# Substitutions in a minibinder against a bacterial Mrr domain protein

The target is a bacterial protein containing a type IV restriction endonuclease Mrr domain, and the sequence here may be just one domain of it. The binder is a helical minibinder of 71 residues. All the structures and binding effects below come from computation, and none has been measured.

Target: MGKGLEFQINQHNKRIRKELHKRLHAMDATEFEQFVGHRLLADLGFEDIEVTKRCKDGGIDVRGTLVVEEVIRIRMAVQVKKWKNNVGTETVQQVRGSLGTHEQGLIITTGDFSPRARAEAARPNAVPVALMNGEQLVAILADKQIGITRNSHDIFELVDADELADSSA

Starting design: DESNFIDARNMMYVFKILAAEAGYGLSNEEVIEIADEFIESLKEQGKPEKVIKAAEKIRKRFEKKLEKEKQ

The two are predicted to dock like this:
């Protein structure tokens, strides 16, 4: 009984996440960059966020400082791709080449990354580049309740009949 | 203070942890392993104790999640 309800809830939530993902793909690219910069990254703890107005700045769309646990600081340069296809190695290399002194790279896409792009991003002899695909993006948005509203409801379940008969308070 | 800034390798740990907090990617056990690697890397780089303690705080959150998972 509760197993069937839980399954239905999970299936519903999967559909909602898929719908959010489709909405992200349908956004205007400029609006998507503003959304990522000013909504998502701010909620993740980025400070001093600058969203660039030109995609020609080596592909970097957002700069800022990520602050974690109020202490750890990371200078971030972020490329945002509204793209259904896999991001390839060339994009990883372009981001890496556009990093300023002590900046760390992040690529956020609504799609995914090719296996070779993932290997290139983590290559031991080069500055690593962090990758966030569309499923990760949607998961974070849902967790932060950006584009999705979370509702909580009580689920009543009967205890074992033996527990009713056992009144050993 | 520039000593509170971390490098790209350590940032990748942080982003994996952030994704896991949103319920994507890694199990709680896997996050604890990454947090241990993160903490070790920070110590090796001579980061201030407050930075190391911040990373340990992250690890502790996932220890608590793992304990709840086993209940």
């Amino acid at each position: 009984m509760g197993k069937g309800l839980e399954f239905q809830i999970n299936q519903h939530n999967k559909r909602i996440r898929k719908e959010l993902h489709k909405r992200l793909h349908a956004m205007d690219a400029t609006e998507f960059e503003q959304f990522v910069g000013h909504r998502l990254l701010a909620d993740l703890g980025f400070e001093d966020i600058e969203v660039t107005k030109r995609c020609k700045d080596g592909g970097i769309d957002v700069r800022g400082t990520l602050v974690v646990e109020e202490v750890i600081r990371i200078r971030m340069a972020v490329q945002v791709k509204k793209w259904k296809n896999n991001v390839g190695t060339e994009t990883v290399q372009q981001v890496r080449g556009s990093l300023g002194t002590h900046e760390q790279g992040l690529i956020i896409t609504t799609g995914d990354f090719s296996p070779r792009a993932r290997a290139e991003a983590a290559r031991p002899n080069a500055v690593p580049v962090a990758l966030m695909n569309g499923e990760q993006l949607v998961a974070i948005l849902a967790d932060k309740q950006i584009g999705i509203t979370r509702n909580s409801h009580d689920i009543f379940e009967l205890v074992d009949a033996d527990e009713l008969a056992d009144s050993s308070a | 203070d520039e000593s509170n800034f971390i490098d790209a390798r350590n940032m990748m740990y942080v982003f994996k942890i952030l994704a896991a907090e949103a319920g994507y990617g890694l199990s709680n056990e896997e996050v604890i392993e990454i947090a241990d690697e993160f903490i070790e890397s920070l110590k090796e780089q001579g980061k201030p104790e407050k930075v190391i303690k911040a990373a340990e705080k992250i690890r502790k959150r996932f220890e608590k999640k793992l304990e709840k998972e086993k209940q």

The binder's N-terminal loop lies along a target strand, with N4 and I6 making backbone hydrogen bonds to the target's R73 and E2 forming a salt bridge with its R75. Helix 1 lays M11, M12, V14 and F15 across a mostly hydrophobic surface that includes the target's L66, I74, M76, L106, P128 and A130. Further along, the binder's A22 and Y24 meet a target helix around E135 to I140. Helices 2 and 3 cover the target's E69, V71 and I72.

Each mutant is compared with the parent sequence, meaning the best design up to that point, which is initially the starting design.

## Y24E

The modelled interface is essentially unchanged. The binder's Y24 hydrogen bonds to the target's E135 and rests against E135, Q136 and A139, whereas glutamate keeps only the Q136 contact. Since losing the ring costs so little, this position probably contributes little. The parent sequence keeps Y24.

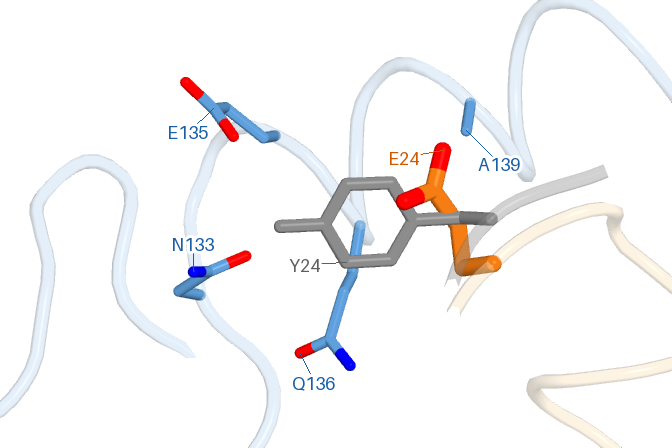
Y24E beside target N133, E135, Q136 and A139, with the old side chain gray, the new one orange and target residues blue. Here and below, any dashes link polar atoms that lie close in one sampled model; the text counts only contacts that most of the models share.

## A54I

This mutant underperforms in silico and is dropped. A54, on binder helix 3, sits against the target's E69, V71 and I72. With isoleucine there, the complex cannot be modelled reliably. A bulky, β-branched side chain may simply not fit where a methyl group does.

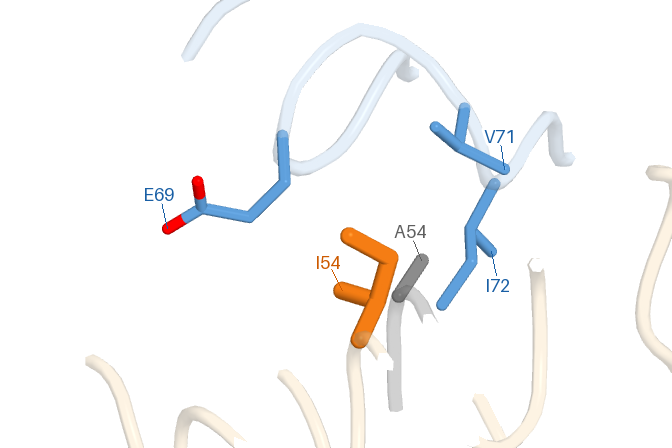
A54I with target E69, V71 and I72.

## I6N

The modelled interface deteriorates, so I6 stays. In the binder's N-terminal loop, it packs against the target's I72 and I74 and pairs its backbone with R73. Asparagine instead hydrogen bonds to the target's H102, and the binder also loses the contacts of E2 with R75, N4 with V71 and F5 with R73. The hydrophobic side chain seems to hold the whole segment against the strand.

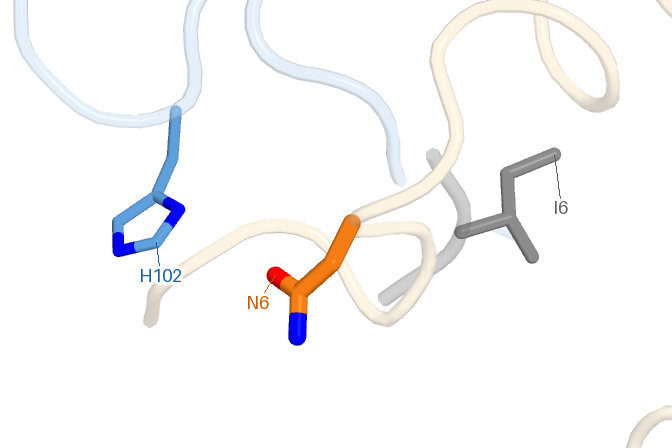
I6N and target H102, with the old binder laid onto the new pose.

## I58F

The substitution is computed to be neutral and is not kept. I58, on binder helix 3, touches the target's E69, and phenylalanine reaches V68 as well. Elsewhere, the binder's A8 picks up target V127 and K57 picks up E69, while F5 leaves I74 and A54 leaves E69. There is apparently room for a ring, but the gains and losses seem to cancel.

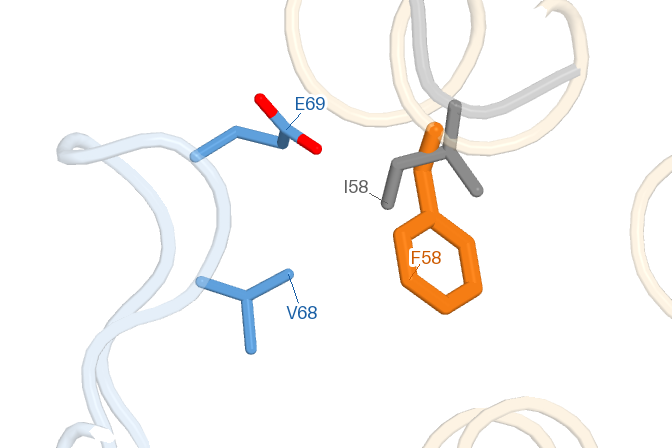
I58F with target V68 and E69.

## F5I, A22L and V51A

Together these are computed to be strongly unfavorable, and all are discarded. In the parent sequence, F5 lies across the target's T65, R73, I74 and R75, A22 touches I140, and V51 touches V71. The mutant has no dependable placement on the target. Three separate parts of the interface change at once, so no single substitution can be blamed.

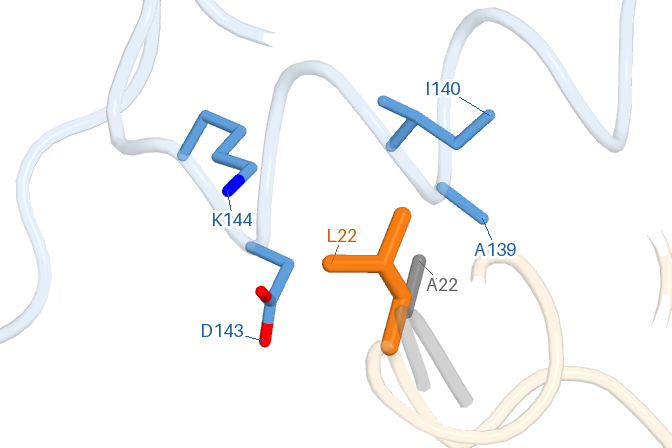
A22L with target A139, I140, D143 and K144.

## N4D

This one underperforms in silico, and N4 is retained. The binder's asparagine rests on the target's V71 and hydrogen bonds through its backbone to R73. Aspartate has nearly the same shape, yet leaves the binding mode uncertain. The added charge may be unwelcome, although the contacts do not show why.

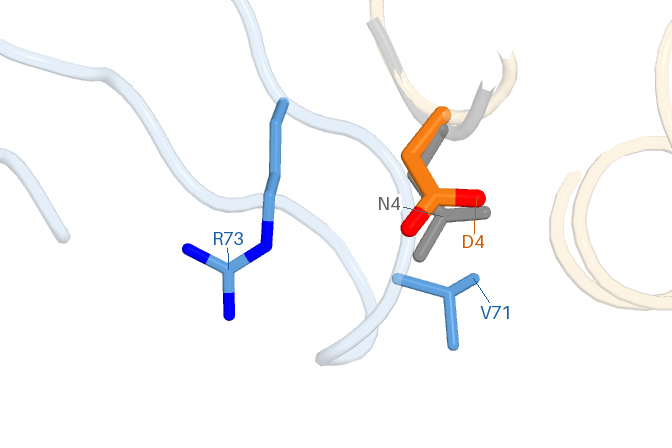
N4D with target V71 and R73.

## F5Y, E21K and R61K

The mutant performs about as well as the parent sequence in silico and is not adopted. Tyrosine at binder position 5 keeps the target's R73, I74 and R75 but loses T65. On helix 1, E21 only grazes the target's D143, and its lysine replacement lies near the like-charged K144. On helix 3, K61 preserves the salt bridge that R61 makes with target E69. The substitutions could each be neutral or could offset one another.

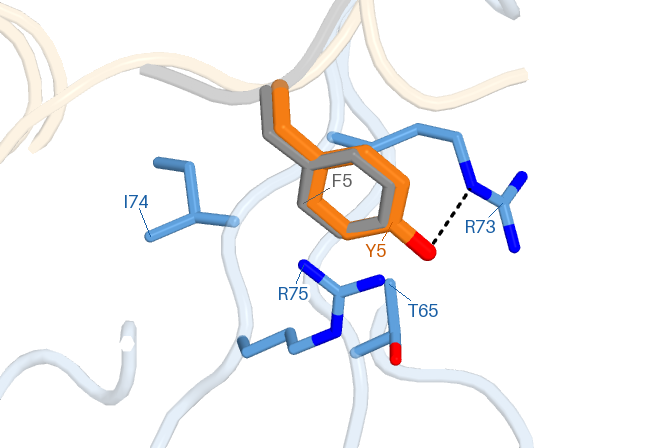
F5Y with target T65, R73, I74 and R75.

## F5I, A22S and Y24F

Here the modelled interface deteriorates, and the parent sequence stands. The binder's S22 still touches target I140, and F24 keeps the tyrosine's packing while giving up its hydrogen bond to E135. The larger change is at position 5, where isoleucine merely brushes the target's R73 and R75. Losing that ring is a plausible cause, though this mutant does not isolate it.

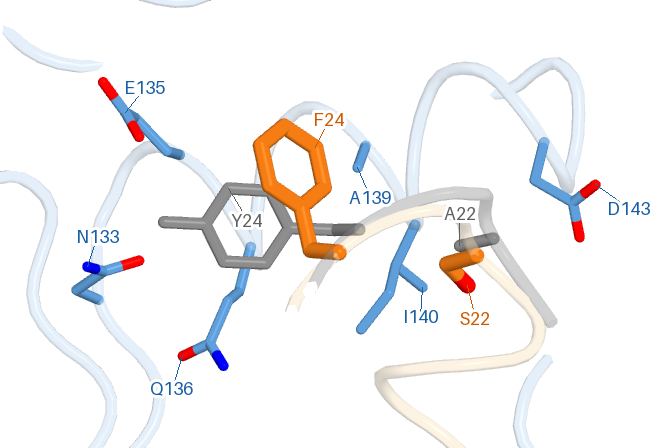
Y24F and A22S with target N133, E135, Q136, A139, I140 and D143.

## F5M, E21V and A55E

This combination underperforms badly in silico and is rejected. No reliable complex emerges, so there are no new contacts to read. The binder's E21 and A55 originally make only glancing contact with target D143 and I72, respectively. Methionine removes the ring at position 5, and E55 puts a charge near a hydrophobic target residue. Either could hurt, and E21V cannot be ruled out.

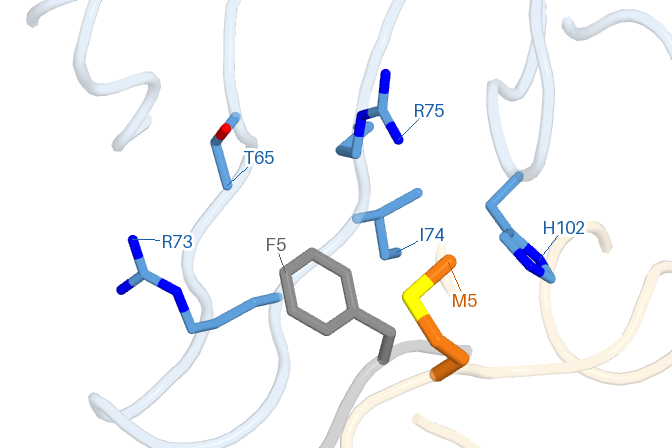
F5M with target T65, R73, I74, R75 and H102.

## F5V

On its own, F5V is computed to be unfavorable, so F5 stays. Valine hardly reaches the target's R73 and R75 and loses T65 and I74 altogether. A flat aromatic ring can lie against long arginine side chains in a way that a short, branched group cannot, which probably explains the loss.

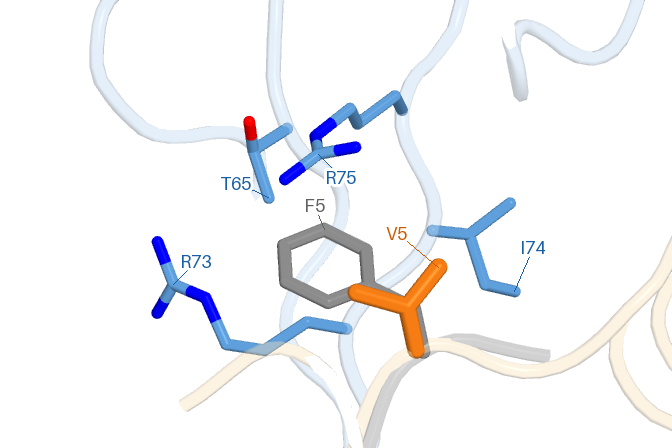
F5V with target T65, R73, I74 and R75.

## N4D, F5Q and F15M

The modelled interface gets worse, and the mutant is set aside. Neither D4 nor Q5 holds a stable contact with the target, and the binder's I6 loses its backbone hydrogen bond to R73. On helix 1, M15 keeps the target's L106 and A130 but misses L66 and M76, which F15 reaches. The binder's M12 also comes off A130. With both the loop and the hydrophobic patch disturbed, the cost of F15M alone is unknown.

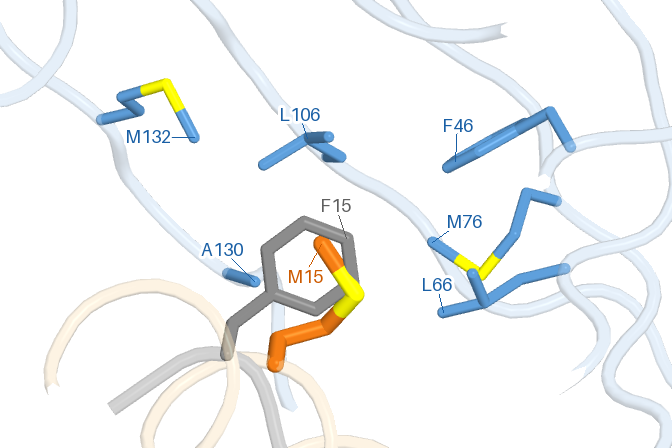
F15M with target F46, L66, M76, L106, A130 and M132.

## F38A

F38A underperforms in silico and is not kept. The phenylalanine, on binder helix 2, packs against the target's I72, while alanine makes no lasting contact. The hydrogen bond from binder Y24 to target E135 also disappears. The ring likely helps bury I72 and may support the binder's own fold too.

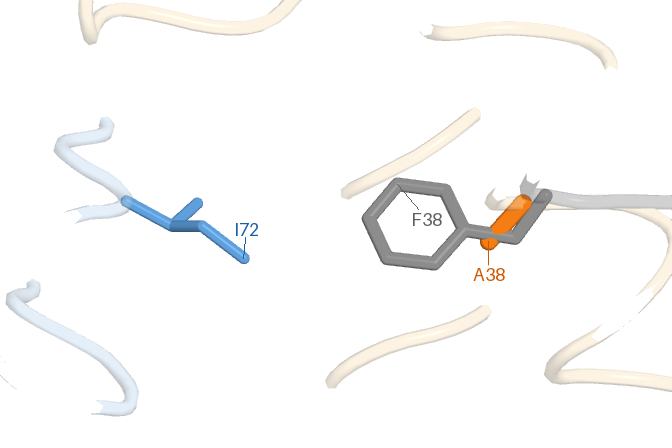
F38A with target I72.

## M12L, K57R and I58L

The modelled interface improves greatly, and this mutant becomes the parent sequence. On binder helix 1, L12 covers the same target residues as methionine, P128 and A130, with a less flexible side chain. On helix 3, K57 scarcely touches the target's E69, whereas R57 packs against it, forms a salt bridge and hydrogen bonds to its backbone. L58 shifts that position's contact from E69 to V68.

The binder gives up the hydrogen bond from Y24 to E135 and the contact of A54 with E69. The arginine makes the most visible change, but the gain can only be assigned to the three substitutions together.

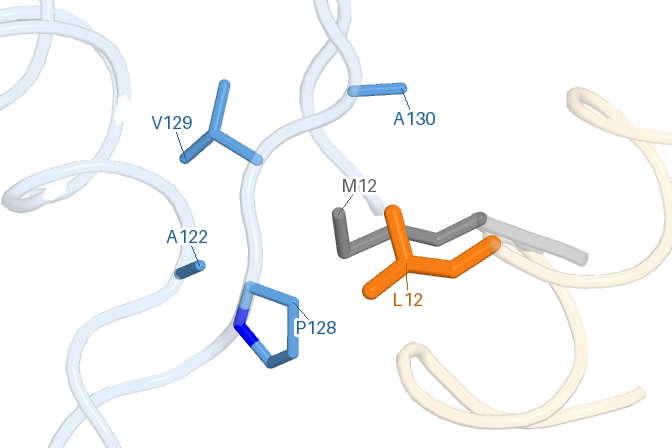
M12L with target A122, P128, V129 and A130.

## F5Y

Made alone in the new parent sequence, F5Y is computed to be favorable and is carried forward. Tyrosine stays on the target's R73 and R75 but leaves I74, while the binder's M11 gains a contact with target M76. The hydroxyl makes no evident hydrogen bond, so the contacts do not fully explain the gain. The earlier neutral mutant containing F5Y had two other substitutions and a different background, either of which could have masked a benefit.

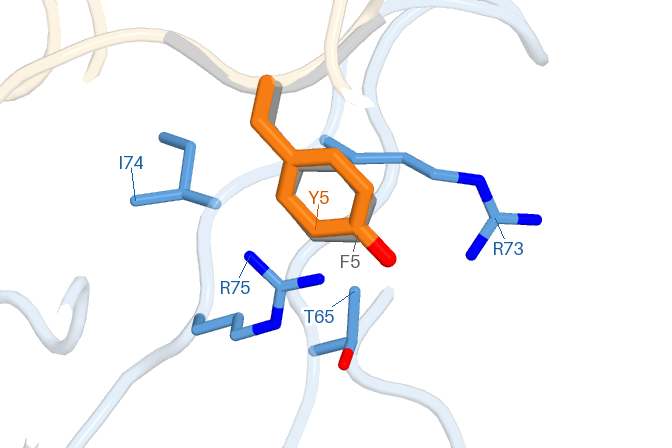
F5Y with target T65, R73, I74 and R75.

## A19Y

This mutant outperforms the parent sequence in silico and replaces it. A19, on binder helix 1, only just reaches the target's Q136. Tyrosine packs against M132, Q136 and I140 and hydrogen bonds to the backbone of L131. It appears to fill unused space, with the ring covering nonpolar surface and the hydroxyl finding a polar partner.

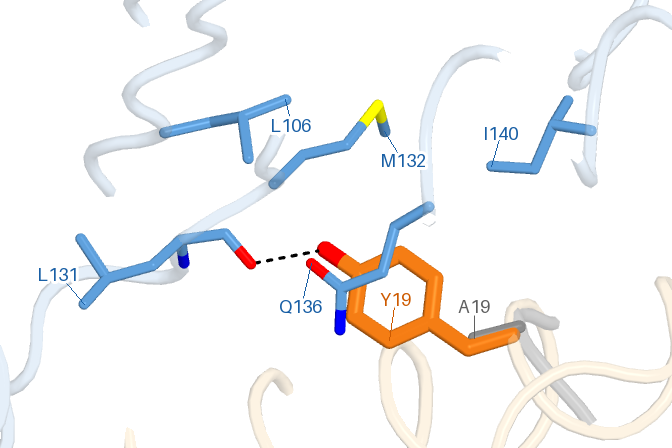
A19Y with target L106, L131, M132, Q136 and I140.

## E2W

The computed result is a tie, so E2 remains. Near the binder's N-terminus, tryptophan trades the salt bridge with target R75 for packing against R75 and H102. The binder's Y5 regains I74, while L58 loses V68 and E69, both of which it touches in the current parent sequence. Either a charge or a ring seems acceptable at position 2.

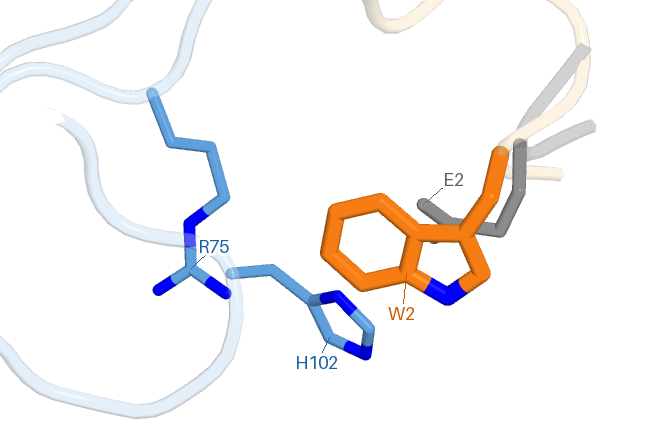
E2W with target R75 and H102.

## R57E

Reversing this charge leaves the modelled interface about as good as before, and R57 is retained. Glutamate loses the arginine's salt bridge and hydrogen bond and barely meets the target's E69. Elsewhere, the binder's N4 gains a hydrogen bond to the backbone of V71, while R9 loses its hydrogen bond to the P124 backbone and its packing on P128. The R57 interactions thus look dispensable here, which cautions against crediting them with the earlier large gain.

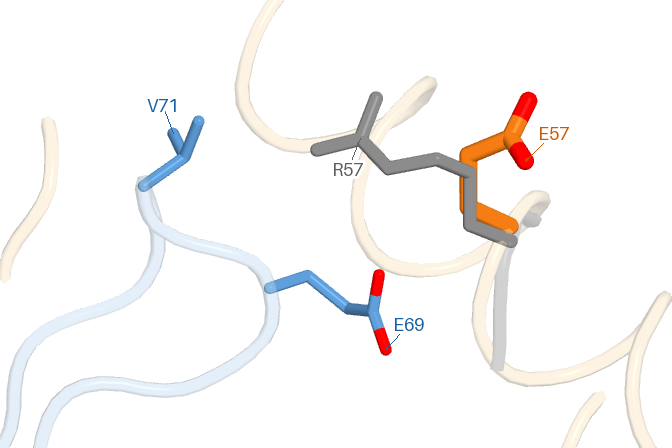
R57E with target E69 and V71.

## L12D, A54M and L58N

The modelled interface deteriorates sharply, and the parent sequence is kept. The binder's D12 leaves the target's P128 and A130 and only skims Q104. M54 touches E69 and I72 in place of V71 and I72, and N58 loses V68 and barely reaches E69.

The binder's V51 gains V71 and I72, but M11 loses A130, and R9 and R57 lose their hydrogen bonds to the target backbone. Swapping two leucines for polar residues and enlarging position 54 could all contribute, and their effects cannot be separated.

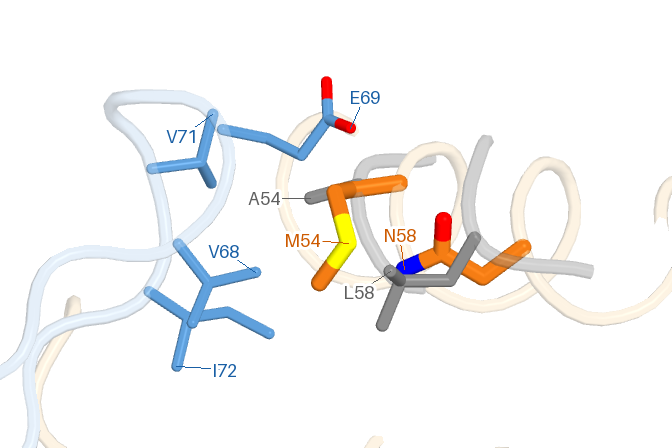
A54M and L58N with target V68, E69, V71 and I72.

## The final design

The best design overall carries F5Y, M12L, A19Y, K57R and I58L. It outperforms the starting design in silico by a wide margin, and its interface is predicted with confidence.

Final design: DESNYIDARNMLYVFKILYAEAGYGLSNEEVIEIADEFIESLKEQGKPEKVIKAAERLRKRFEKKLEKEKQ

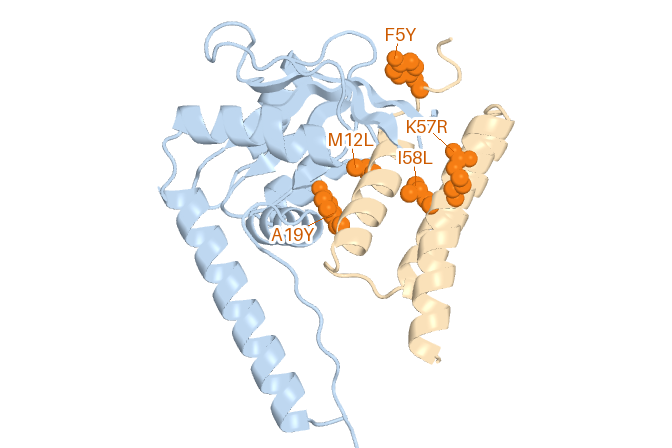
The whole final complex, with the target pale blue, the binder pale orange and the side chains that differ from the start shown as orange spheres.

## What this target wants from a binder

The predictions favor an N-terminal segment paired with the target's R73 backbone. That calls for asparagine rather than aspartate at binder position 4, an aromatic ring at 5 (preferably tyrosine) against R73 and R75, and a hydrophobic residue at 6 against I72 and I74.

On helix 1, the favored design covers the target's hydrophobic surface with M11, L12, V14 and F15, although none of these is tested alone. Tyrosine at 19 adds packing and a hydrogen bond to the target backbone. Around the target's V68 to I72, the predictions favor the large F38, a small residue at 54 and, more tentatively, a hydrophobic one at 58.

Positions 2, 24 and 57 accept very different side chains in the models, so their salt bridges and hydrogen bonds look like lower priorities. The changes to avoid are removing the ring at 5 or 38, adding bulk at 54, and putting polar side chains on hydrophobic contacts, most clearly at 6 and possibly at 12 and 58.